# Tuning an antibody Fv against a DUF3850 domain-containing protein

The target was a DUF3850 domain-containing protein, and the binder was an antibody Fv made of a VH and a VL chain. All structures and outcomes here were computed, not measured in the lab.

Target sequence: MQHDLKCHPNYFEALNDGSKTFECRYNDRDFKVGDELLLREYDSKQGYTARCIVMTVTYVLSEFIGLKDGYVILGVKHEPIDYF

Starting design: VH: EVQLVESGGGLVQPGGSLRLSCAASGFDLSDHYMNWVRQAPGKGLEWVGEIFMFYRKPTTHYAESVKGRFTISRDDSKNSLYLQMNSLKTEDTAVYYCARLQPGRDGSDNDNDGSDPWGQGTTVTVSS VL: DIVMTQTPLSLSVTPGQPASISCKSSQSLVESDEFTDLNWVLQKPGQSPQRLIPEVSNRSSGVPDRFSGSGSGTDFTLKISRVEAEDVGVYYCMQDYEGYTFGQGTKLEIK

Folding the sequences together gives this model.
């Protein structure tokens, strides 16, 4: 299942270059391993920039002390891109 | 100088087809999420669908009410957006707008300019 | 599908008086502490719609500060502190959490 989400530009850059491999999200979407995240870059002043990336959920951390109630940490990896 | 101009509206019978066009100027369509929105007579706004580029592939999403009947496409060489409407129903009667619903990269979106991210609309009437 | 319900559907307001419009979504629009996917859109008579307040309360450039948005989760409010003649039109809340859905609209008129 693919989830359509906004992503702050700083996080977008870090996800895109691979230095950030996780997402902390409110788990209203009931995220599961194998789900896709369509991350749309969204600037608080400019709105959508029209850049987007797709990430695959590889792990779901829930009910962890220190997480705000209802939130999860998602381990993510880049979606494979077909060249051709 | 951003402009969106819709055309191709008209009167059509139920079950018929119609193709709407939207010509963009002052920006490149390929750099933006583009949308169709409609407004039935005396009713509110209804989102129809979107098109954007993901990794050189046009990607589309549709409202459930039109899925399987409507197709959004674009021609980047003409800087134009299209809405192909098939199996039309009387409830599809509306003014159809093409729109850039989100702000642009450099703030060229129509936050307060009125019509810059939205066209003037083209009217589709589906009637026996 | 996310349903957006506006109340009231019509307002008649004396110039200079406040107005308040409620919008309720059928599910939470919160993505994170940073993003709640609720927008206000205004369609003035004879004009195309324009975005007024993205992200619950973040007024678009050039929108007067007499407009304010608030709310969280599923309950949202647009307030106009002093209605002026130029404020007439139809106000929509719109979610961009999953696709786009508009409320039914609230028509604002001058009494």
């Amino acid at each position: 299942m693919q989830h359509d989400l906004k992503c702050h530009p700083n996080y977008f850059e870090a996800l895109n270059d691979g230095s950030k491999t996780f997402e902390c999200r409110y788990n209203d979407r009931d995220f599961k391993v194998g789900d896709e995240l369509l991350l749309r870059e969204y600037d608080s002043k400019q709105g959508y920039t029209a850049r987007c990336i797709v990430m695959t959920v590889t792990y779901v951390l829930s009910e962890f002390i220190g997480l705000k109630d209802g939130y999860v940490i998602l381990g993510v990896k880049h979606e494979p891109i077909d060249y051709f | 100088e951003v402009q969106l101009v819709e055309s191709g509206g008209g009167l059509v019978q139920p079950g018929g087809s119609l193709r709407l066009s939207c010509a963009a100027s002052g920006f490149d369509l390929s750099d933006h999420y583009m949308n169709w929105v409609r407004q039935a007579p005396g009713k509110g706004l209804e989102w129809v669908g979107e098109i954007f580029m993901f990794y050189r592939k046009p990607t589309t999403h549709y409202a459930e009410s039109v899925k399987g009947r409507f197709t959004i496409s674009r021609d980047d060489s003409k800087n134009s957006l299209y809405l192909q409407m098939n199996s039309l129903k009387t409830e599809d009667t509306a003014v159809y707008y093409c729109a850039r619903l989100q702000p642009g990269r450099d703030g060229s979106d129509n936050d307060n300019d009125g019509s810059d991210p939205w066209g003037q609309g083209t009217t589709v009437t589906v009637s026996s | 599908d996310i349903v957006m319900t506006q109340t009231p559907l019509s307002l008649s307001v004396t110039p200079g008086q406040p107005a308040s419009i409620s919008c309720k979504s059928s599910q939470s629009l919160v993505e994170s502490d940073e993003f709640t996917d609720l927008n206000w859109v205004l369609q003035k008579p004879g004009q195309s719609p324009q975005r007024l307040i993205p992200e619950v309360s973040n007024r678009s450039s050039g929108v007067p500060d007499r407009f304010s948005g608030s709310g969280s989760g599923t309950d949202f409010t647009l307030k106009i502190s002093r209605v002026e003649a130029e404020d007439v039109g139809v106000y929509y809340c719109m979610q961009d959490y999953e696709g786009y859905t508009f409320g039914q609209g609230t028509k604002l008129e001058i009494k």

Numbering runs sequentially along each chain rather than following an antibody scheme. Binder residues carry a VH or VL label, and unlabelled residues belong to the target.

In the starting model, VL E31, D37, E55 and D96 surrounded the target's K6, while VL F35 lay against it. Nearby, VL D33 paired with K68, and VL Y97 met the loop at D28 and R29. VH covered a stretch of target strands, with VH Y33, E50, F52 and H61 gathered around R40. This design was the first lead, and each round was compared with the current lead.

1. Swapping VH F52→R and VL Y97→R together sharply reduced predicted binding. The phenylalanine in CDR-H2 had rested against R40 and C52, and the tyrosine in CDR-L3 had hydrogen-bonded to D28 and R29. The variant could not be placed reliably on the target, so its contacts were unknown, and this round alone could not divide the blame.

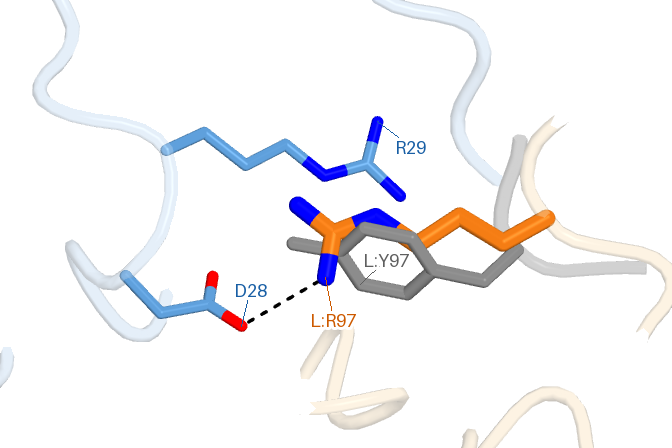
VL Y97→R beside D28 and R29, with the old side chain in gray, the new one in orange and target residues in blue. The close-ups each come from a single predicted structure, whose polar contacts are dashed; the text goes by what most predictions agree on, which may be fewer bonds.

2. With VH F52→R alone, predicted binding was again greatly reduced. No dependable pose emerged, but this swap was evidently enough to do the damage. An aromatic ring can lie against an arginine, so replacing it probably removed useful packing while bringing a repelling charge toward R40.

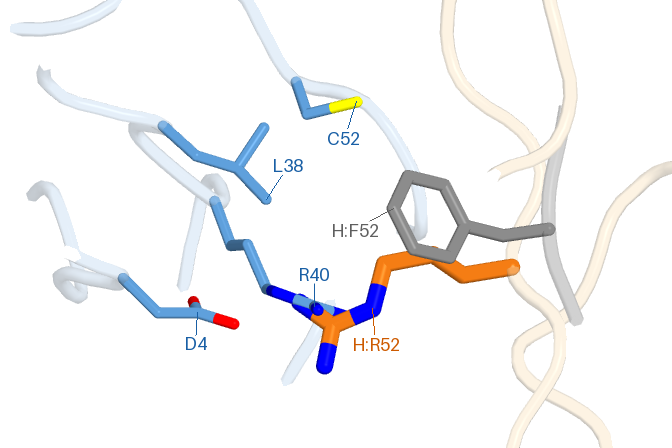
VH F52→R laid onto the lead's pose, near D4, L38, R40 and C52.

3. VH Y33→Q with VH F52→E reduced predicted binding by a wide margin. The CDR-H1 tyrosine had touched R40, Y48 and A50 and hydrogen-bonded to the backbone of R51. The new contacts were uncertain. Glutamate could in principle pair with R40, but any such attraction apparently failed to make up for two lost rings.

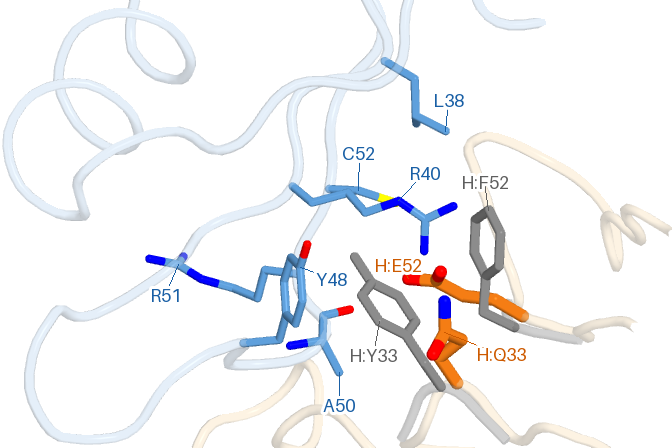
VH Y33→Q and VH F52→E overlaid on the lead's pose, with R40, Y48, A50, R51 and C52.

4. The CDR-L1 swaps VL E31→I and VL S32→T left predicted binding much reduced. The glutamate had formed a salt bridge with R25, hydrogen-bonded to the K6 backbone and nestled against L5 and K6, whereas the serine only grazed Y71. That made the glutamate the likelier loss, though there was no trustworthy model to check.

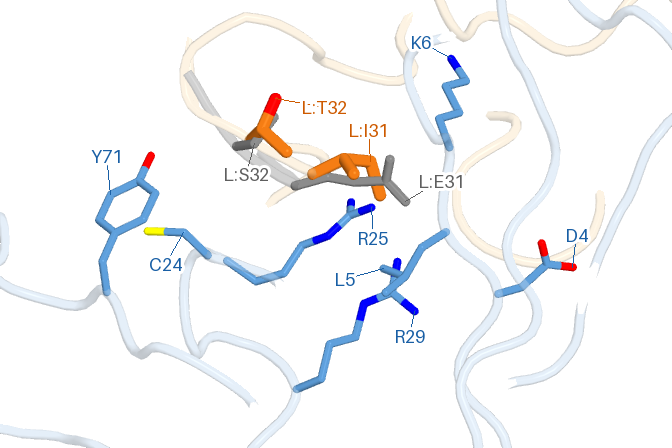
VL E31→I and VL S32→T set on the lead's pose, near L5, K6, R25 and Y71.

5. Pairing VH F52→D with VL S28→L reduced predicted binding. The serine had no consistent target contact, and the variant's position was unresolved. The drop was smaller than in the other rounds that changed VH F52, but it fitted the same reading: neither charge seemed to substitute for a ring against R40 and C52.

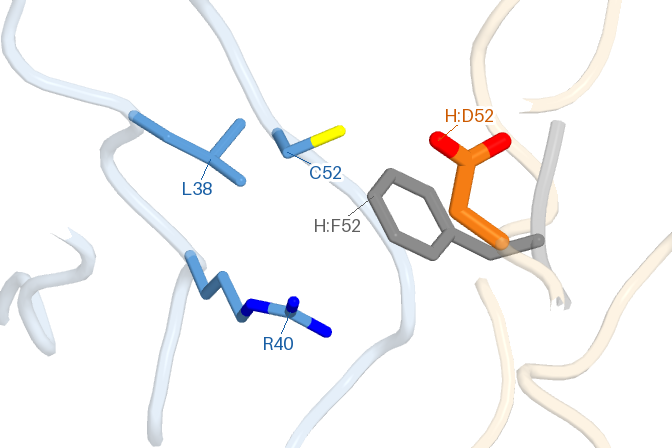
VH F52→D superimposed on the lead's pose, with L38, R40 and C52.

6. After VL E31→R and VL D33→S, predicted binding was heavily reduced. These swaps removed the acidic partners of R25 and K68, the second of which had also hydrogen-bonded to Y71. The model settled on no clear arrangement, but a basic patch would plausibly disfavor both the missing acids and the added arginine.

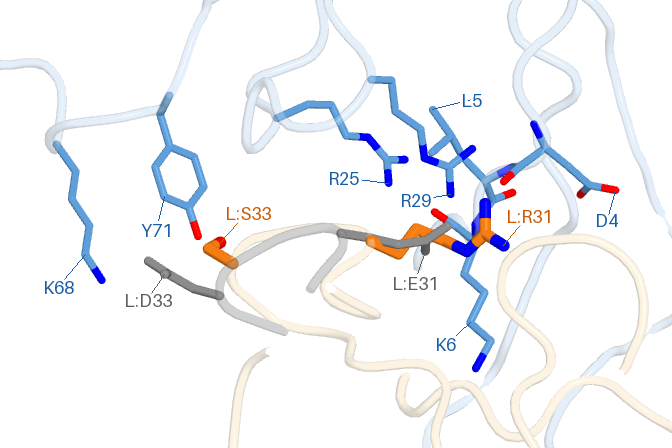
VL E31→R and VL D33→S laid onto the lead's pose, among K6, R25, K68 and Y71.

7. VL E31→D and VL D96→E produced a large reduction in predicted binding. The CDR-L3 aspartate had made a salt bridge with K6 and a hydrogen bond to Y48. Both swaps preserved charge, shortening one side chain and lengthening the other by a carbon. Although the new geometry was unknown, this suggested that reach mattered at one or both sites.

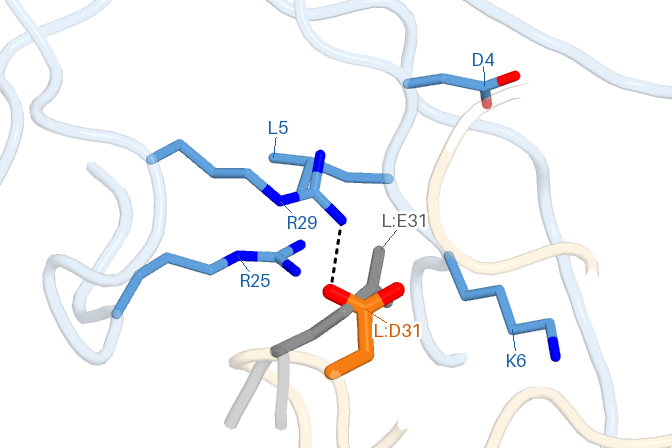
VL E31→D with D4, L5, K6, R25 and R29.

8. Combining VL F35→R with VL D37→E strongly reduced predicted binding. In the lead, the CDR-L1 ring fitted against K6, C7, H8 and Y42, and the aspartate paired with K6. No reliable complex was predicted. Lost packing, a positive charge near K6 or an overlong acid could each have contributed.

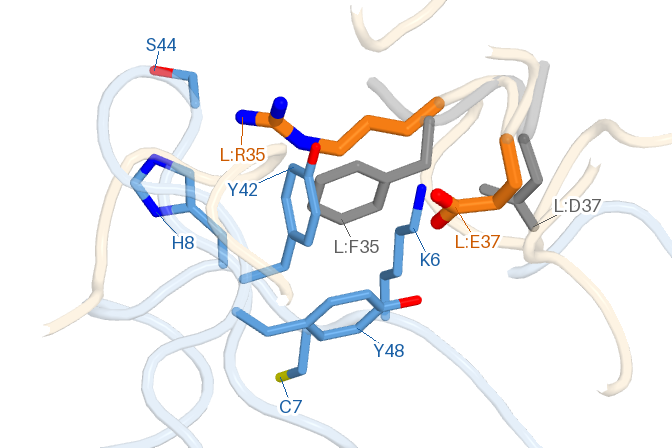
VL F35→R and VL D37→E overlaid on the lead's pose, around K6, C7, H8 and Y42.

9. The single swap VL E31→V greatly reduced predicted binding. This isolated a position previously changed only in pairs. The pose was uncertain, but valine's side chain can neither pair with R25 nor accept a hydrogen bond from the K6 backbone. A need for both glutamate's charge and its length would fit every variant tried here.

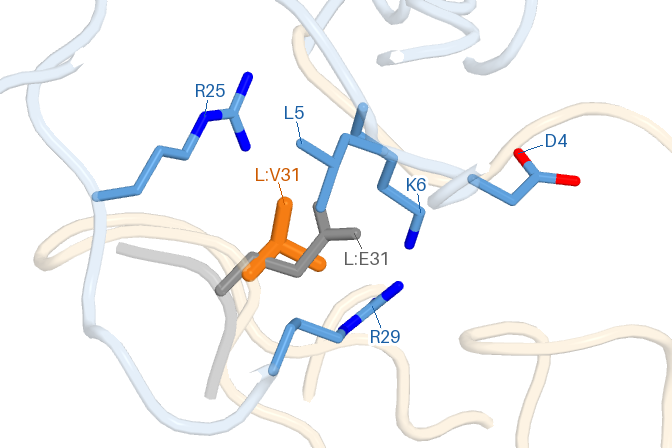
VL E31→V set on the lead's pose, near L5, K6 and R25.

10. With VH E50→K, predicted binding was severely reduced. This CDR-H2 glutamate had sat close to the like-charged D4 while forming a salt bridge with R40. Lysine might have suited D4, but the variant found no convincing placement, suggesting that the pairing with R40 mattered more.

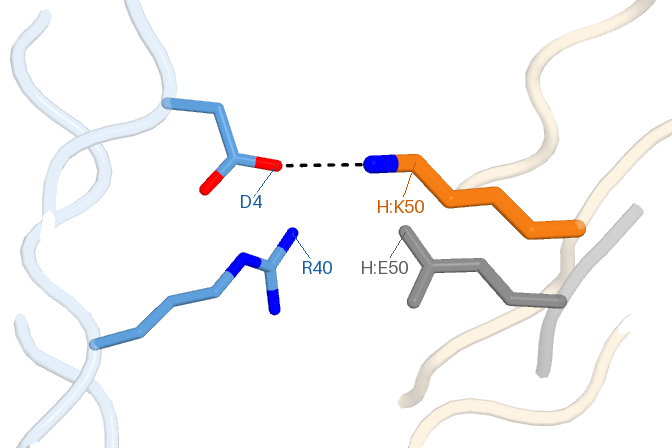
VH E50→K with the target's D4 and R40.

11. VL D96→L plus VL Y97→R reduced predicted binding steeply. Leucine could not reproduce the aspartate's polar links to K6 and Y48, and arginine replaced the ring beside D28 and R29. The new contacts could not be established. Since VL Y97→R appeared only alongside other swaps, its own effect remained unknown.

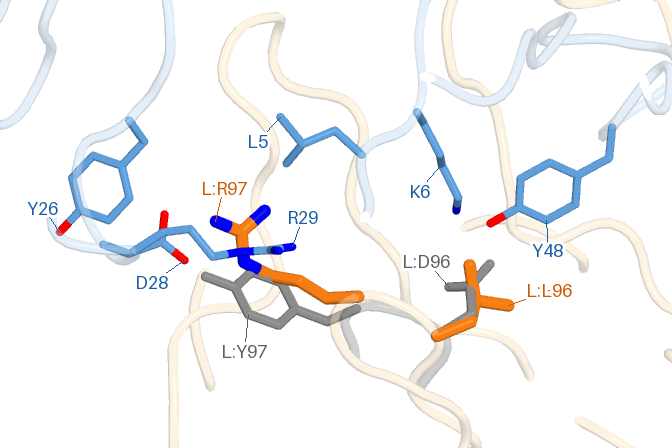
VL D96→L and VL Y97→R superimposed on the lead's pose, with K6, D28, R29 and Y48.

12. Introducing VL F35→H and VL D96→N also left predicted binding far lower. Both residues had contacted K6, and both swaps roughly preserved shape, making the ring more polar and the acid neutral. No firm pose was available, but similar shape seemed insufficient around this lysine.

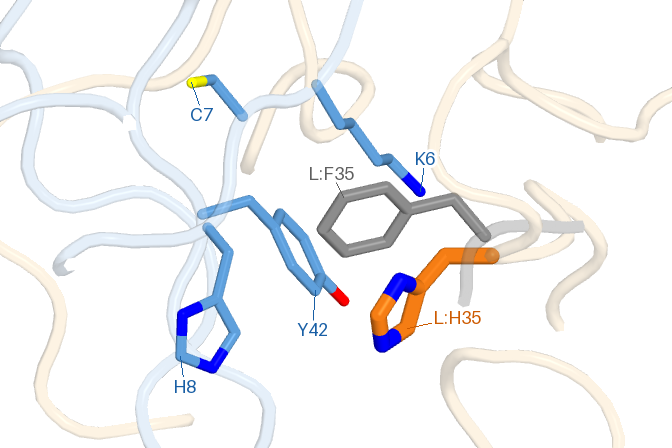
VL F35→H laid onto the lead's pose, beside K6, C7, H8 and Y42.

13. On its own, VL Y97→K improved predicted binding. The tyrosine's hydrogen bonds to D28 and R29 gave way to a salt bridge with D28, and the lysine still lay against R29 despite their like charges. Next door, VL D96 gained packing against Y48. The new charge pair probably outweighed the repulsion, and this variant became the current lead.

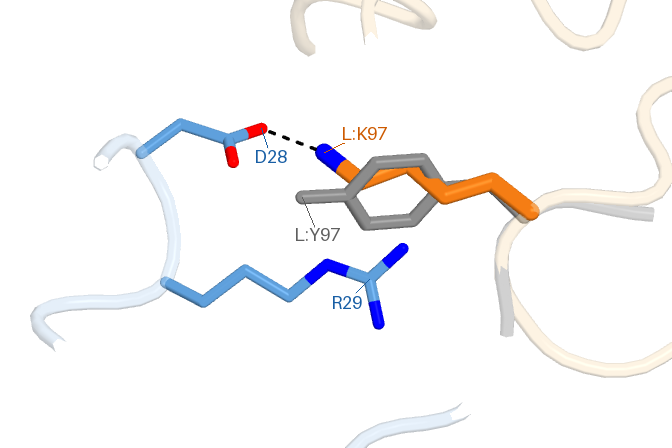
VL Y97→K next to D28 and R29.

14. Adding VL S32→G and VL E34→R reduced predicted binding. Glycine, like serine, only brushed the target. Arginine kept the glutamate's hydrogen bond and packing with H8 and added a bond to Y11, while VL K97 gained a backbone hydrogen bond to R29. However, VL D33 lost its links to K68 and Y71, and VL E31 lost a backbone bond with Y26. Either swap may have shifted CDR-L1 at a net cost, and neither was kept.

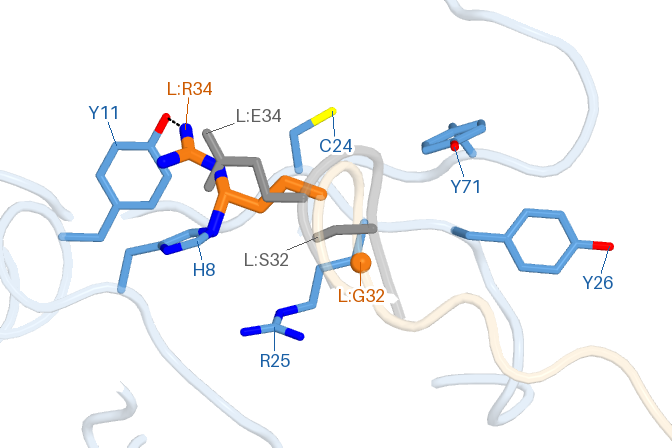
VL S32→G and VL E34→R with H8, Y11, R25, Y26 and Y71.

15. With VH K57→G and VL S60→D, predicted binding improved. Neither position made steady target contact before or after, so direct contacts did not explain the result. Elsewhere in CDR-H2, VH F54 traded I53 for L38, while VH Y55 picked up I53 and a hydrogen bond to the V54 backbone. Glycine may have let that loop settle differently, although the swaps were not tested separately. Both joined VL K97 in the current lead.

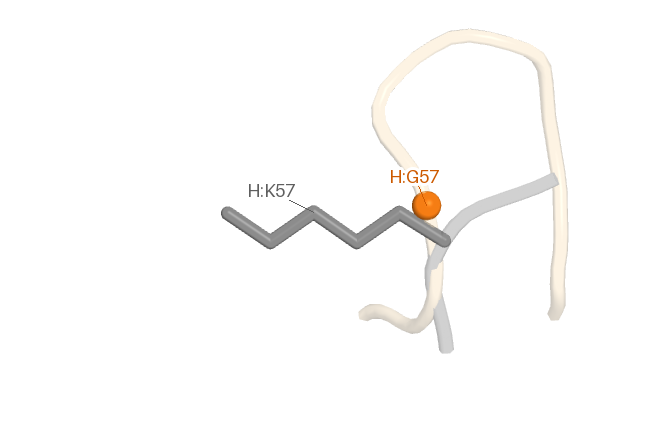
VH K57→G, with no target residue close enough to be drawn.

16. VH P103→G together with VL E34→D improved predicted binding. In the current lead, the CDR-H3 proline had only skimmed the target, as glycine did afterward, but neighboring VH Q102 gained a backbone-to-backbone hydrogen bond with Y48. VL E34 had by now only marginal contact with H8 and Y11, whereas aspartate rested against H8 and hydrogen-bonded to it. A freer backbone, a better-fitting acid or both may have helped, and both swaps were kept.

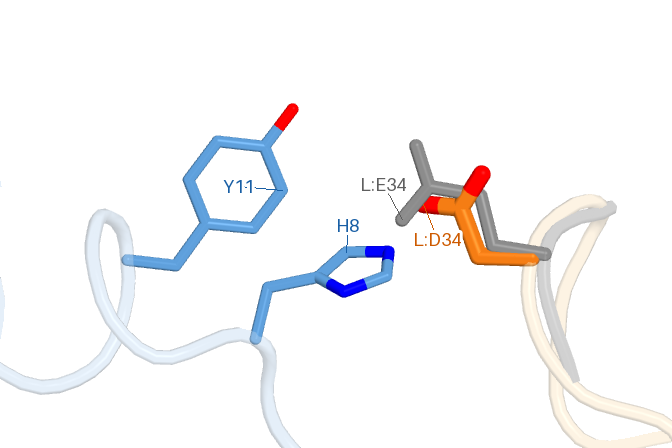
VL E34→D beside H8 and Y11.

The best design overall came from round 16, with predicted binding greatly improved over the start and a confidently modelled interface. It carried VH K57→G, VH P103→G, VL E34→D, VL S60→D and VL Y97→K.

Final design: VH: EVQLVESGGGLVQPGGSLRLSCAASGFDLSDHYMNWVRQAPGKGLEWVGEIFMFYRGPTTHYAESVKGRFTISRDDSKNSLYLQMNSLKTEDTAVYYCARLQGGRDGSDNDNDGSDPWGQGTTVTVSS VL: DIVMTQTPLSLSVTPGQPASISCKSSQSLVESDDFTDLNWVLQKPGQSPQRLIPEVSNRDSGVPDRFSGSGSGTDFTLKISRVEAEDVGVYYCMQDKEGYTFGQGTKLEIK

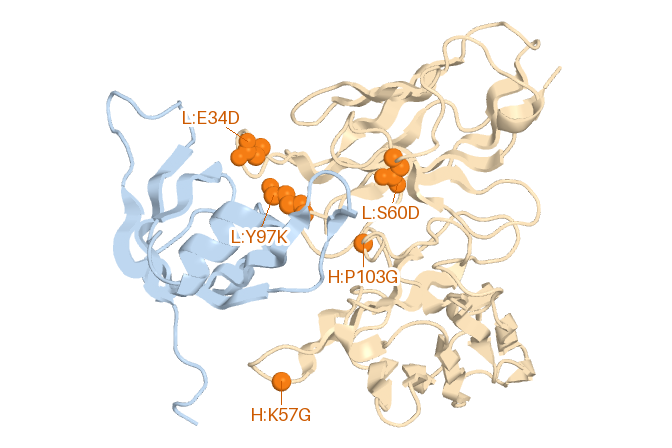
The whole final complex, with the target in pale blue, the binder in pale orange and side chains that differ from the start as orange spheres.

Against this target, the predictions favored a binder that met basic residues with well-placed acids and aromatic rings. The clearest evidence came from single swaps, which supported glutamate at VL 31 for R25 and the K6 backbone, glutamate at VH 50 for R40, and phenylalanine at VH 52 for R40 and C52. The acidic D28 invited the opposite charge, a lysine at VL 97.

Paired swaps gave less direct support for keeping the rings of VH Y33 and VL F35, the aspartates at VL 37 and 96 around K6, and VL D33 opposite K68. With the same caveat, the predictions favored glycines at VH 57 and 103 and aspartates at VL 34 and 60. They argued against replacing the central rings with charged residues, removing or reversing the acids facing R25 and R40, and assuming that a similar side chain would do around K6.